Designing a minibinder for a DUF3006 domain-containing protein

The target, a DUF3006 domain-containing protein from Natrialbaceae: MTETYTATLDRIVDGQTAVLLLEENGETVDQLDVDVTRLPPAAQHEGSVLEITVEASEPCEAEYLPEVTQSRKESAQERLDRLSTKLSDRD

The starting minibinder, 64 residues long: NSNFSFYKKMMKEFKKILKKIKKSPKEREYYPEIKKAVKDVEKSGRKKQFERLHKLLEKLLKNN

Backbone model:
Amino acid sequence: MTETYTATLDRIVDGQTAVLLLEENGETVDQLDVDVTRLPPAAQHEGSVLEITVEASEPCEAEYLPEVTQSRKESAQERLDRLSTKLSDRD
Amino acid sequence: NSNFSFYKKMMKEFKKILKKIKKSPKEREYYPEIKKAVKDVEKSGRKKQFERLHKLLEKLLKNN
Repeated sequence: MTETYTATLDRIVDGQTAVLLLEENGETVDQLDVDVTRLPPAAQHEGSVLEITVEASEPCEAEYLPEVTQSRKESAQERLDRLSTKLSDRD
Repeated sequence: NSNFSFYKKMMKEFKKILKKIKKSPKEREYYPEIKKAVKDVEKSGRKKQFERLHKLLEKLLKNN
């Protein structure tokens, strides 16, 4: 049986290994290391969000989710900017 | 592995910080915003945003 996870590319180690953080119910539940060249070229960067298909505990398919990637990046950045401003303005 | 350990450690630290903020009369007005920031940073999966959030929260707690 195959299973599908939403995953976020956390980092690329030595330009070679992509560290994927697998999500379940919006929380990181596991880590999967894959050769970065096996990912869609557009997803080969930190913060990309992918749908990873796993068969018998082996990743077999990866789909880049560009709209989700952009939305999460903007939400996190915008909130950090707002928080930074609030903390700088306090006495 | 060691990098998964980094994110697990950071989330544990953020949870501790959230508890301190919730209990602090001086700082608890920031709790809802910081809780949302922790969640958004967790979902982004970007190490730089974890580090930025951590730096901001250290500054908040240090200036007491």

The binder's second and third helices lie along a target helix where Leu80, Leu83 and Leu87 sit among charged side chains. Its first helix reaches target strands at Asp10 and Leu21. All structures and binding changes here are computed predictions, not measurements.

Each trial makes replacements in the template, the best design so far. Replaced residues always belong to the binder, and the partners they touch to the target.

Problem 1. Lysine 36 to alanine and leucine 56 to methionine alter helical residues resting on target Arg79 and Ser84, respectively. Which bin fits: stronger binder, weaker binder, or no change?

Solution. No change is predicted, and the template stays. Ala36 still meets Arg79, and Met56 adds target Leu83 without evident benefit.

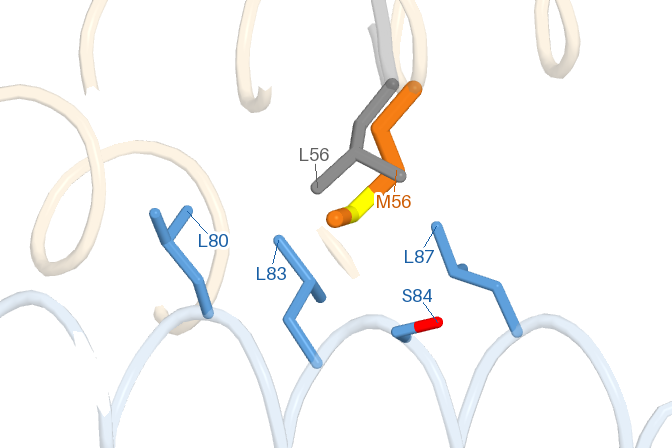
Leucine 56 to methionine near target Leu83 and Ser84, with the old side chain gray, the new orange and target residues blue. Only one of the repeated predictions is pictured each time, with dashes for its possible hydrogen bonds; a bond that most other predictions lack is treated as absent in the text.

Problem 2. Glutamate 13 to isoleucine changes a first-helix residue with no steady partner, and glycine 45 to asparagine a loop residue grazing target Thr8, Leu9 and Asp10. Can you tell whether this damages the interface?

Solution. No, predicted binding benefits, and this becomes the template. Asn45 hydrogen-bonds to the backbone of target Leu9, plausibly fastening the loop to the strand, though neither replacement is tested alone.

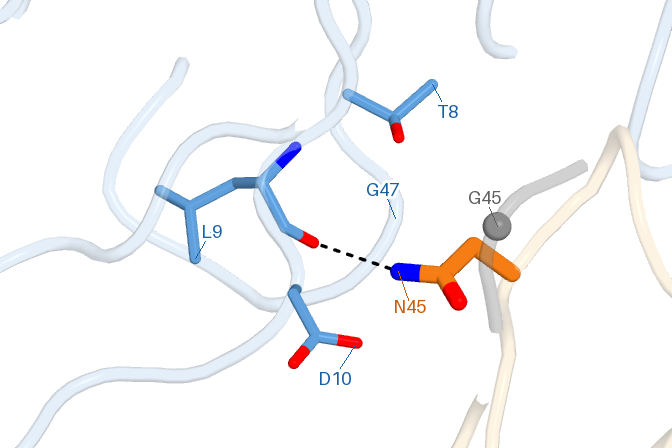
Glycine 45 to asparagine near target Thr8, Leu9 and Asp10.

Problem 3. Ser44 brushes target Gly47, Arg72, Lys73 and Ala76, while Leu60 contacts Leu87 and Arg90. Is my colleague right that serine 44 to tyrosine with leucine 60 to valine weakens binding?

Solution. Yes, the prediction is far worse. The binder cannot be placed reliably, so crowding by the bulky tyrosine is only a guess.

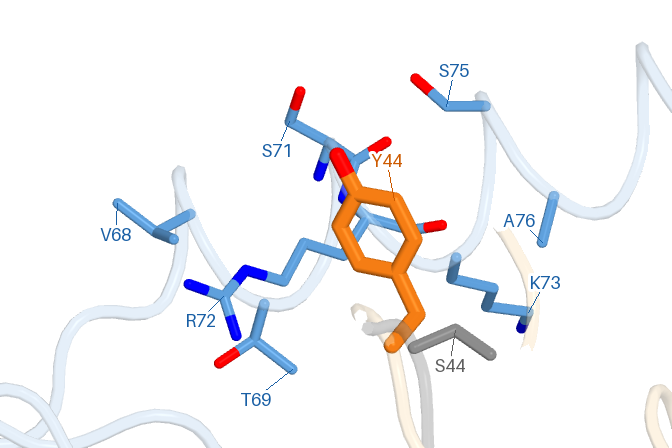
Serine 44 to tyrosine, overlaid on the template's pose, near target Arg72, Lys73 and Ala76.

Problem 4. Phe4 has no steady partner, Arg46 lies against the like-charged target Lys73, and Gln49 bonds to that lysine's backbone and touches Leu80. Are phenylalanine 4 to tryptophan, arginine 46 to tyrosine and glutamine 49 to methionine harmful or helpful?

Solution. Harmful, as modelled. Trp4 grazes target Arg11, Tyr46 rests on Lys73, and Met49 meets Ala76, Gln77 and Leu80. The added packing may not repay the lost hydrogen bond.

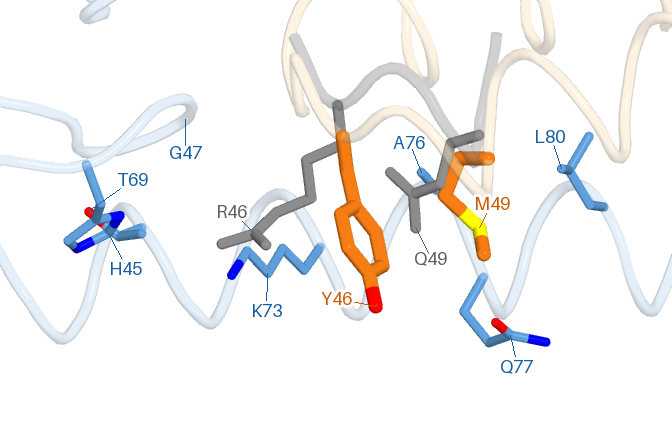
Glutamine 49 to methionine and arginine 46 to tyrosine near target Lys73, Gln77 and Leu80.

Problem 5. Second-helix Glu33 and Asp40 form salt bridges with target Lys86 and Arg79. Where would you sort glutamate 33 to arginine with aspartate 40 to asparagine: stronger, weaker, or unchanged?

Solution. Far weaker in the prediction, with no dependable placement. Removing two acids and adding a base probably suits this positive stretch of the target poorly.

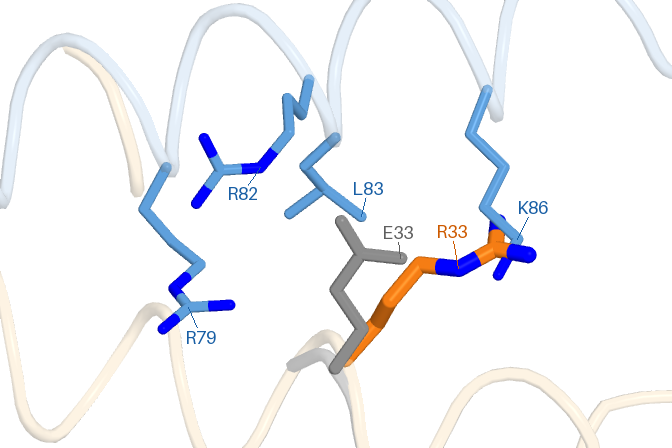
Glutamate 33 to arginine, overlaid on the template's pose, near target Arg82 and Lys86.

Problem 6. Ser2 grazes target Val13, Asp40 pairs with Arg79, and Leu53 rests on Leu80. Do serine 2 to aspartate, aspartate 40 to isoleucine and leucine 53 to phenylalanine damage the interface?

Solution. Yes, predicted binding suffers greatly, and the binder's position is uncertain. Losing Asp40 is common to this trial and the previous one, suggesting that its salt bridge matters.

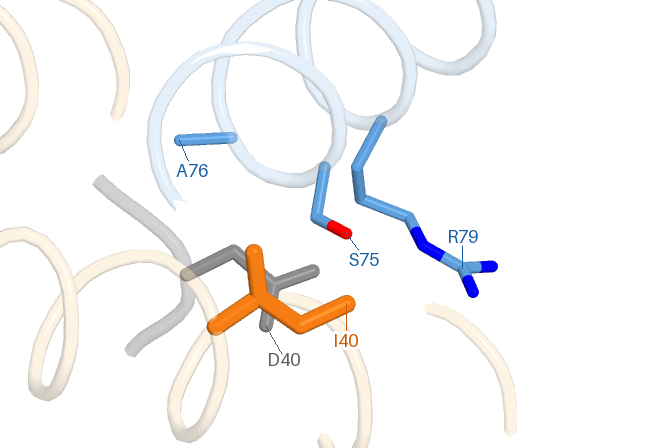
Aspartate 40 to isoleucine near target Ala76 and Arg79.

Problem 7. Glu33 contacts target Leu83 and Lys86, Lys36 lies against Arg79, and Asn63 brushes Arg90. My colleague expects poorer binding from glutamate 33 to aspartate, lysine 36 to alanine and asparagine 63 to serine. Do you agree?

Solution. No, modelled binding is comparable, and the template stays. The shorter acid still reaches Lys86. Ser63 gains a hydrogen bond to Arg90 while binder Asn45 loses its bond to Leu9, perhaps an even trade.

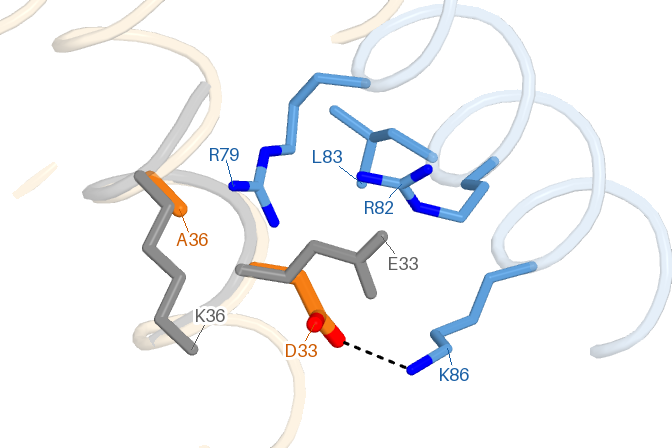
Glutamate 33 to aspartate and lysine 36 to alanine near target Arg79 and Lys86.

Problem 8. Ile34 touches target Leu83, Lys36 meets Arg79, and Asn63 grazes Arg90. Do isoleucine 34 to tyrosine, lysine 36 to aspartate and asparagine 63 to tyrosine harm or help?

Solution. They are predicted to harm greatly, leaving no trustworthy arrangement to inspect. An acid near Arg79 looks attractive, but a large ring at 34 may not fit.

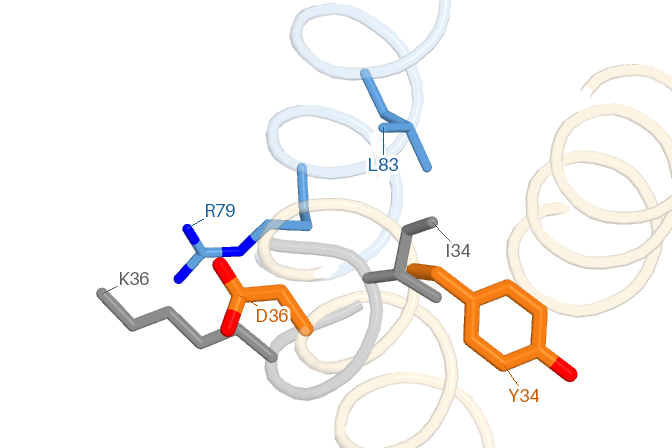
Isoleucine 34 to tyrosine and lysine 36 to aspartate, overlaid on the template's pose, near target Arg79 and Leu83.

Problem 9. Lys9 and Lys47 lack steady partners, while loop residue Glu27 pairs with target Arg90. Do lysine 9 to arginine, glutamate 27 to isoleucine and lysine 47 to arginine belong under stronger, weaker, or no change?

Solution. Stronger, by prediction, and this becomes the template. Arg9 has no steady partner, Ile27 only brushes Arg90, and Arg47 grazes target Glu46. The gain may be indirect: binder Lys39 now bonds to the backbone of target Gly26, and binder Asn45 trades its Leu9 bond for bonds to Thr8 and Asp10.

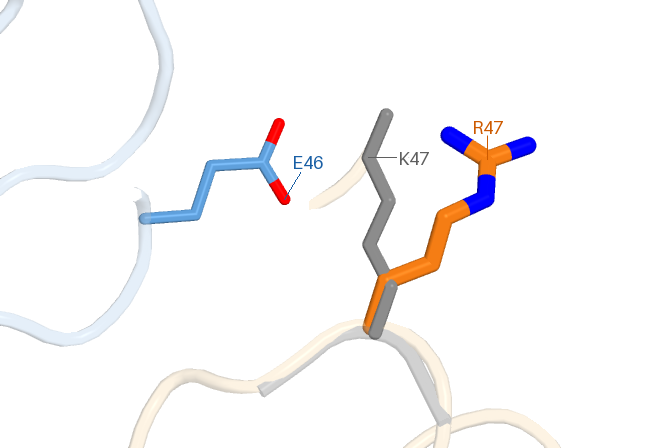
Lysine 47 to arginine near target Glu46.

Problem 10. First-helix Tyr7 touches target Leu21 and hydrogen-bonds to Thr28, Arg46 lies against Lys73, and Leu56 meets Ser84. Would tyrosine 7 to arginine, arginine 46 to asparagine and leucine 56 to methionine damage the interface?

Solution. No, predicted binding benefits greatly, and all three enter the template. Arg7 forms a salt bridge with target Asp10 while still touching Leu21, and binder Ser5 gains contacts with Asp10 and Arg11. Asn46 removes a positive charge beside Lys73, and Met56 adds Leu83. Since Met56 brought no evident gain in trial 1, better charge matching is the likelier explanation.

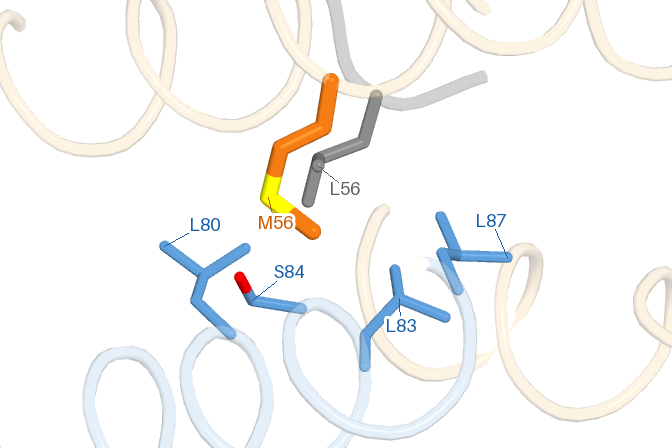
Leucine 56 to methionine near target Leu83 and Ser84.

Problem 11. Arg7 pairs with target Asp10, and Asn45 bonds to the backbone of Leu9 and Asp10. Is it true, as my colleague thinks, that arginine 7 to tyrosine with asparagine 45 to glycine binds more poorly?

Solution. Yes, far more poorly in the model. Tyr7 returns to target Leu21 and Thr28, while Gly45 merely skims Thr8 and Gly47. Losing both the salt bridge and the backbone bonds probably loosens the hold on the strand.

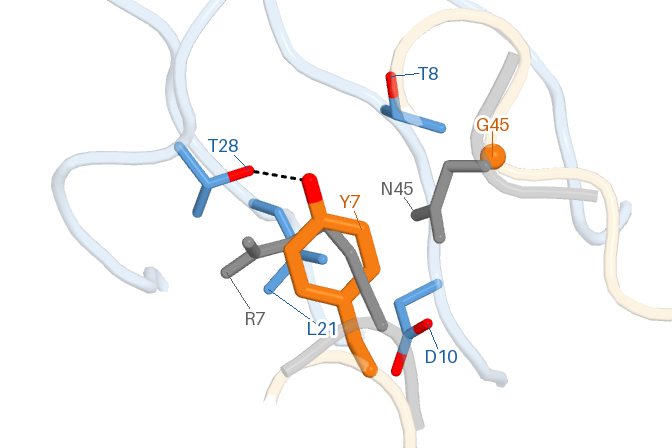
Arginine 7 to tyrosine and asparagine 45 to glycine, with the template overlaid on the new pose, near target Thr8, Asp10, Leu21 and Thr28.

Problem 12. Asn3 hydrogen-bonds to target Arg11, Lys15 has no steady partner, and third-helix Arg52 touches Leu80 and pairs with Asp81. Are asparagine 3 to phenylalanine, lysine 15 to leucine and arginine 52 to glutamine harmful or helpful?

Solution. Very harmful, as computed. Gln52 keeps Leu80 but bonds to target Gln77 instead of Asp81. Phe3 loses the Arg11 bond, and binder Ser5 and Arg7 lose contacts too. Either region could be responsible.

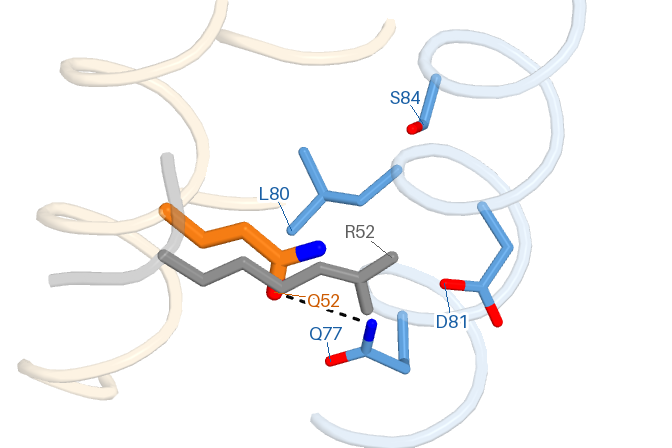
Arginine 52 to glutamine near target Gln77, Leu80 and Asp81.

Problem 13. Asn1 grazes target Val13 and Asp14, Glu33 pairs with Lys86, and Ile34 meets Leu83. Which bin takes asparagine 1 to serine, glutamate 33 to glutamine and isoleucine 34 to valine: stronger, weaker, or no change?

Solution. No change is predicted, so the template stays. Ser1 has no steady partner, and Val34 keeps Leu83. Gln33 touches Lys86 without a salt bridge, which suggests that this bridge is dispensable.

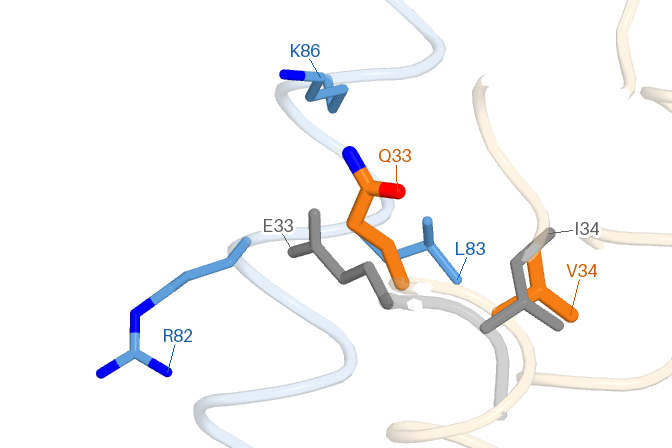
Glutamate 33 to glutamine and isoleucine 34 to valine near target Leu83 and Lys86.

Problem 14. Asn1 brushes target Val13 and Asp14, Lys43 lies along Arg72, and Asn46 grazes Lys73. Can you say whether asparagine 1 to leucine, lysine 43 to arginine and asparagine 46 to leucine damage the interface?

Solution. No, binding is expected to hold, and the template stays. Leu1 finds no steady partner, Arg43 keeps the like-charge contact with Arg72, and Leu46 rests on Lys73. These positions seem tolerant.

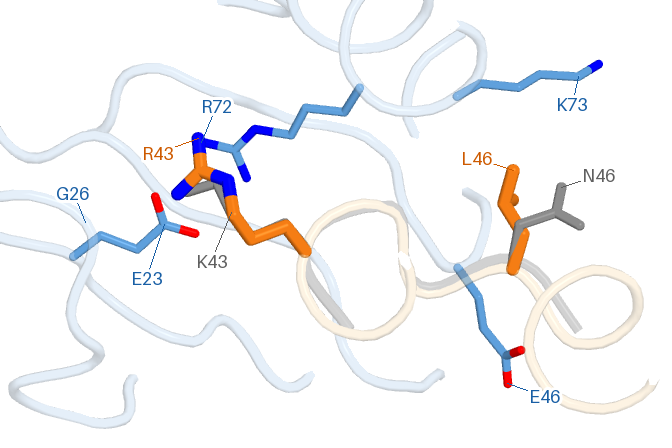
Lysine 43 to arginine and asparagine 46 to leucine near target Arg72 and Lys73.

Problem 15. Asn3 bonds to target Arg11, while Arg7 and Arg52 pair with Asp10 and Asp81. My colleague suspects that asparagine 3 to aspartate, arginine 7 to isoleucine and arginine 52 to leucine weaken binding. What is your opinion?

Solution. The prediction agrees, by a wide margin. Both salt bridges vanish, and Asp3 sits against target Val13, close to the acidic Asp14. Poorer charge matching is the likely cause.

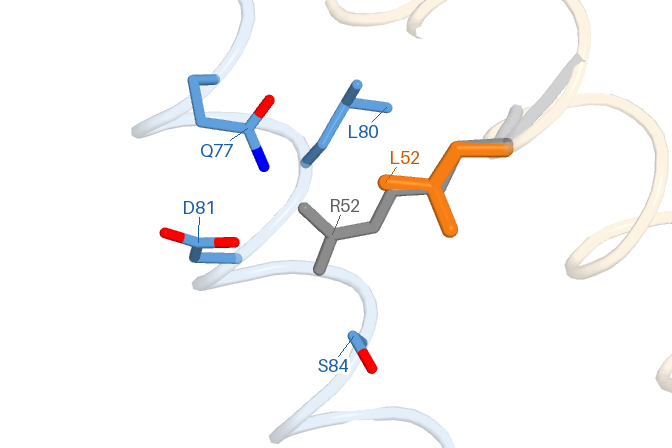
Arginine 52 to leucine near target Leu80 and Asp81.

Problem 16. Val41 and Leu53 rest on target Leu80, and Lys43 on Arg72. Do valine 41 to leucine, lysine 43 to leucine and leucine 53 to phenylalanine harm or help?

Solution. Neither, as modelled, and the template stays. All three keep their partners, Leu43 adds a backbone hydrogen bond to Arg72, and Phe53 also reaches target Leu83. Tolerance of Phe53 here strengthens the suspicion that losing Asp40 hurt trial 6.

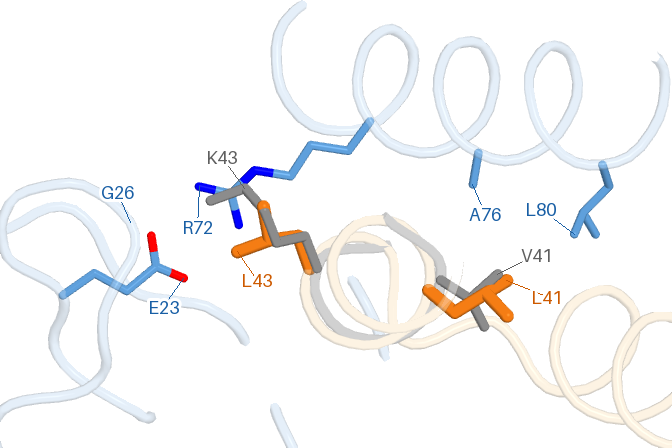
Lysine 43 to leucine and valine 41 to leucine near target Arg72 and Leu80.

Problem 17. Arg7 contacts target Asp10 and Leu21, and terminal Asn64 hydrogen-bonds to Arg90. How would you sort arginine 7 to asparagine with asparagine 64 to arginine: stronger, weaker, or unchanged?

Solution. Far weaker, by prediction. Asn7 only skims Asp10, and Arg64 has no steady partner. Asparagine probably lacks the reach and charge needed at 7, though the lost Arg90 bond may contribute.

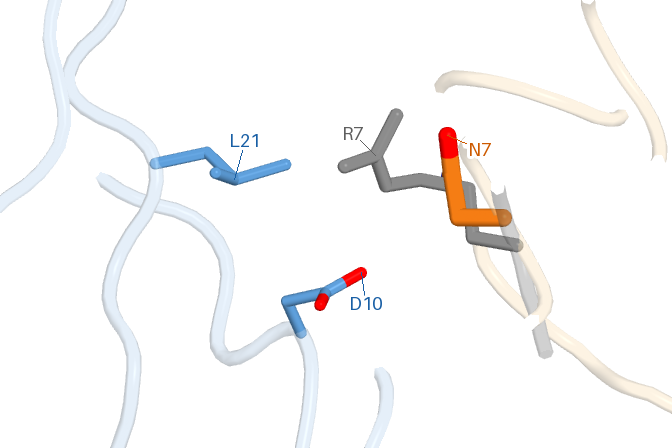
Arginine 7 to asparagine near target Asp10 and Leu21.

Problem 18. Asn3 bonds to target Arg11, Glu33 pairs with Lys86, and Lys36 touches Arg79. Do asparagine 3 to phenylalanine, glutamate 33 to aspartate and lysine 36 to alanine damage the interface?

Solution. Yes, predicted binding suffers badly. Asp33 and Ala36 keep those partners and were tolerated in trial 7, so suspicion falls on Phe3. As in trial 12, the Arg11 bond disappears, binder Ser5 leaves target Asp10 and Arg11, and binder Arg7 leaves Leu21.

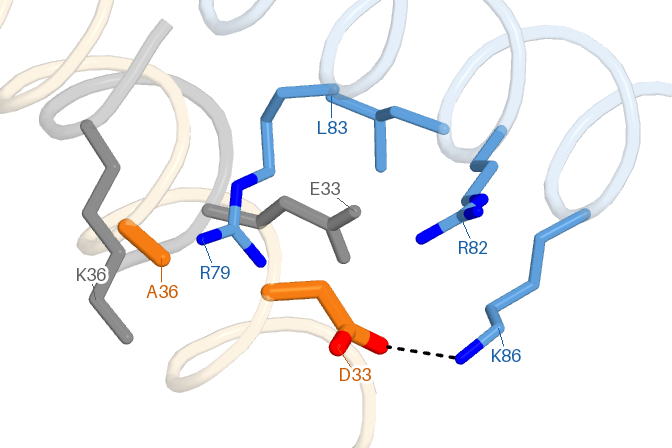
Glutamate 33 to aspartate and lysine 36 to alanine near target Arg79 and Lys86.

Problem 19. Tyr30 lies against target Lys86, Leu87 and Arg90, Asn46 grazes Lys73, and Arg52 pairs with Asp81. Is my colleague right to expect poorer binding from tyrosine 30 to methionine, asparagine 46 to aspartate and arginine 52 to tyrosine?

Solution. No, computed binding is comparable, and the template stays. Met30 keeps the packing but loses a hydrogen bond to Arg90, Asp46 forms a salt bridge with Lys73, and Tyr52 hydrogen-bonds to Asp81. Gains and losses may cancel.

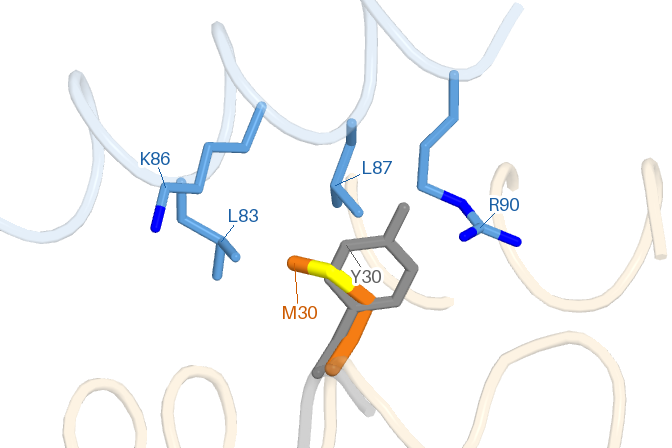
Tyrosine 30 to methionine near target Lys86, Leu87 and Arg90.

The best design comes from trial 10, carries the replacements of trials 2, 9 and 10, and is predicted to bind far better than the start: NSNFSFRKRMMKIFKKILKKIKKSPKIREYYPEIKKAVKDVEKSNNRKQFERLHKMLEKLLKNN

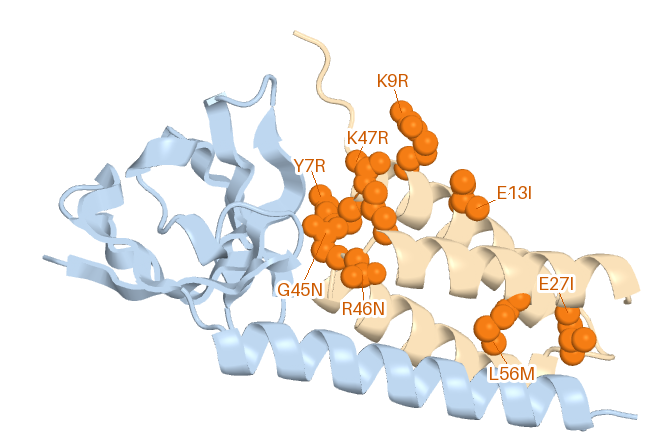
The final complex, with the target pale blue, the binder pale orange and side chains that differ from the start as orange spheres.

The predictions favor a binder that holds the target's strands as well as its helix, although the role of each position is inferred from combined replacements. At the strands, they favor arginine at binder position 7 to reach target Asp10 and Leu21, asparagine at 45 to bond to the backbone, and small polar residues at 3 and 5 beside target Arg11 and Asp10.

Along the helix, they favor hydrophobic side chains at binder positions 30, 34, 41, 53, 56 and 60 over the target's leucines. Around these belong an acid at 40 for target Arg79, glutamine at 49 for Lys73 and Gln77, and a long hydrogen-bond donor at 52 for Asp81. Binder positions 1, 33, 36, 43 and 46 allow some variety. The predictions argue against removing the charges at 7 and 40, placing a positive charge at 33, or putting bulky rings at 3, 34 and 44.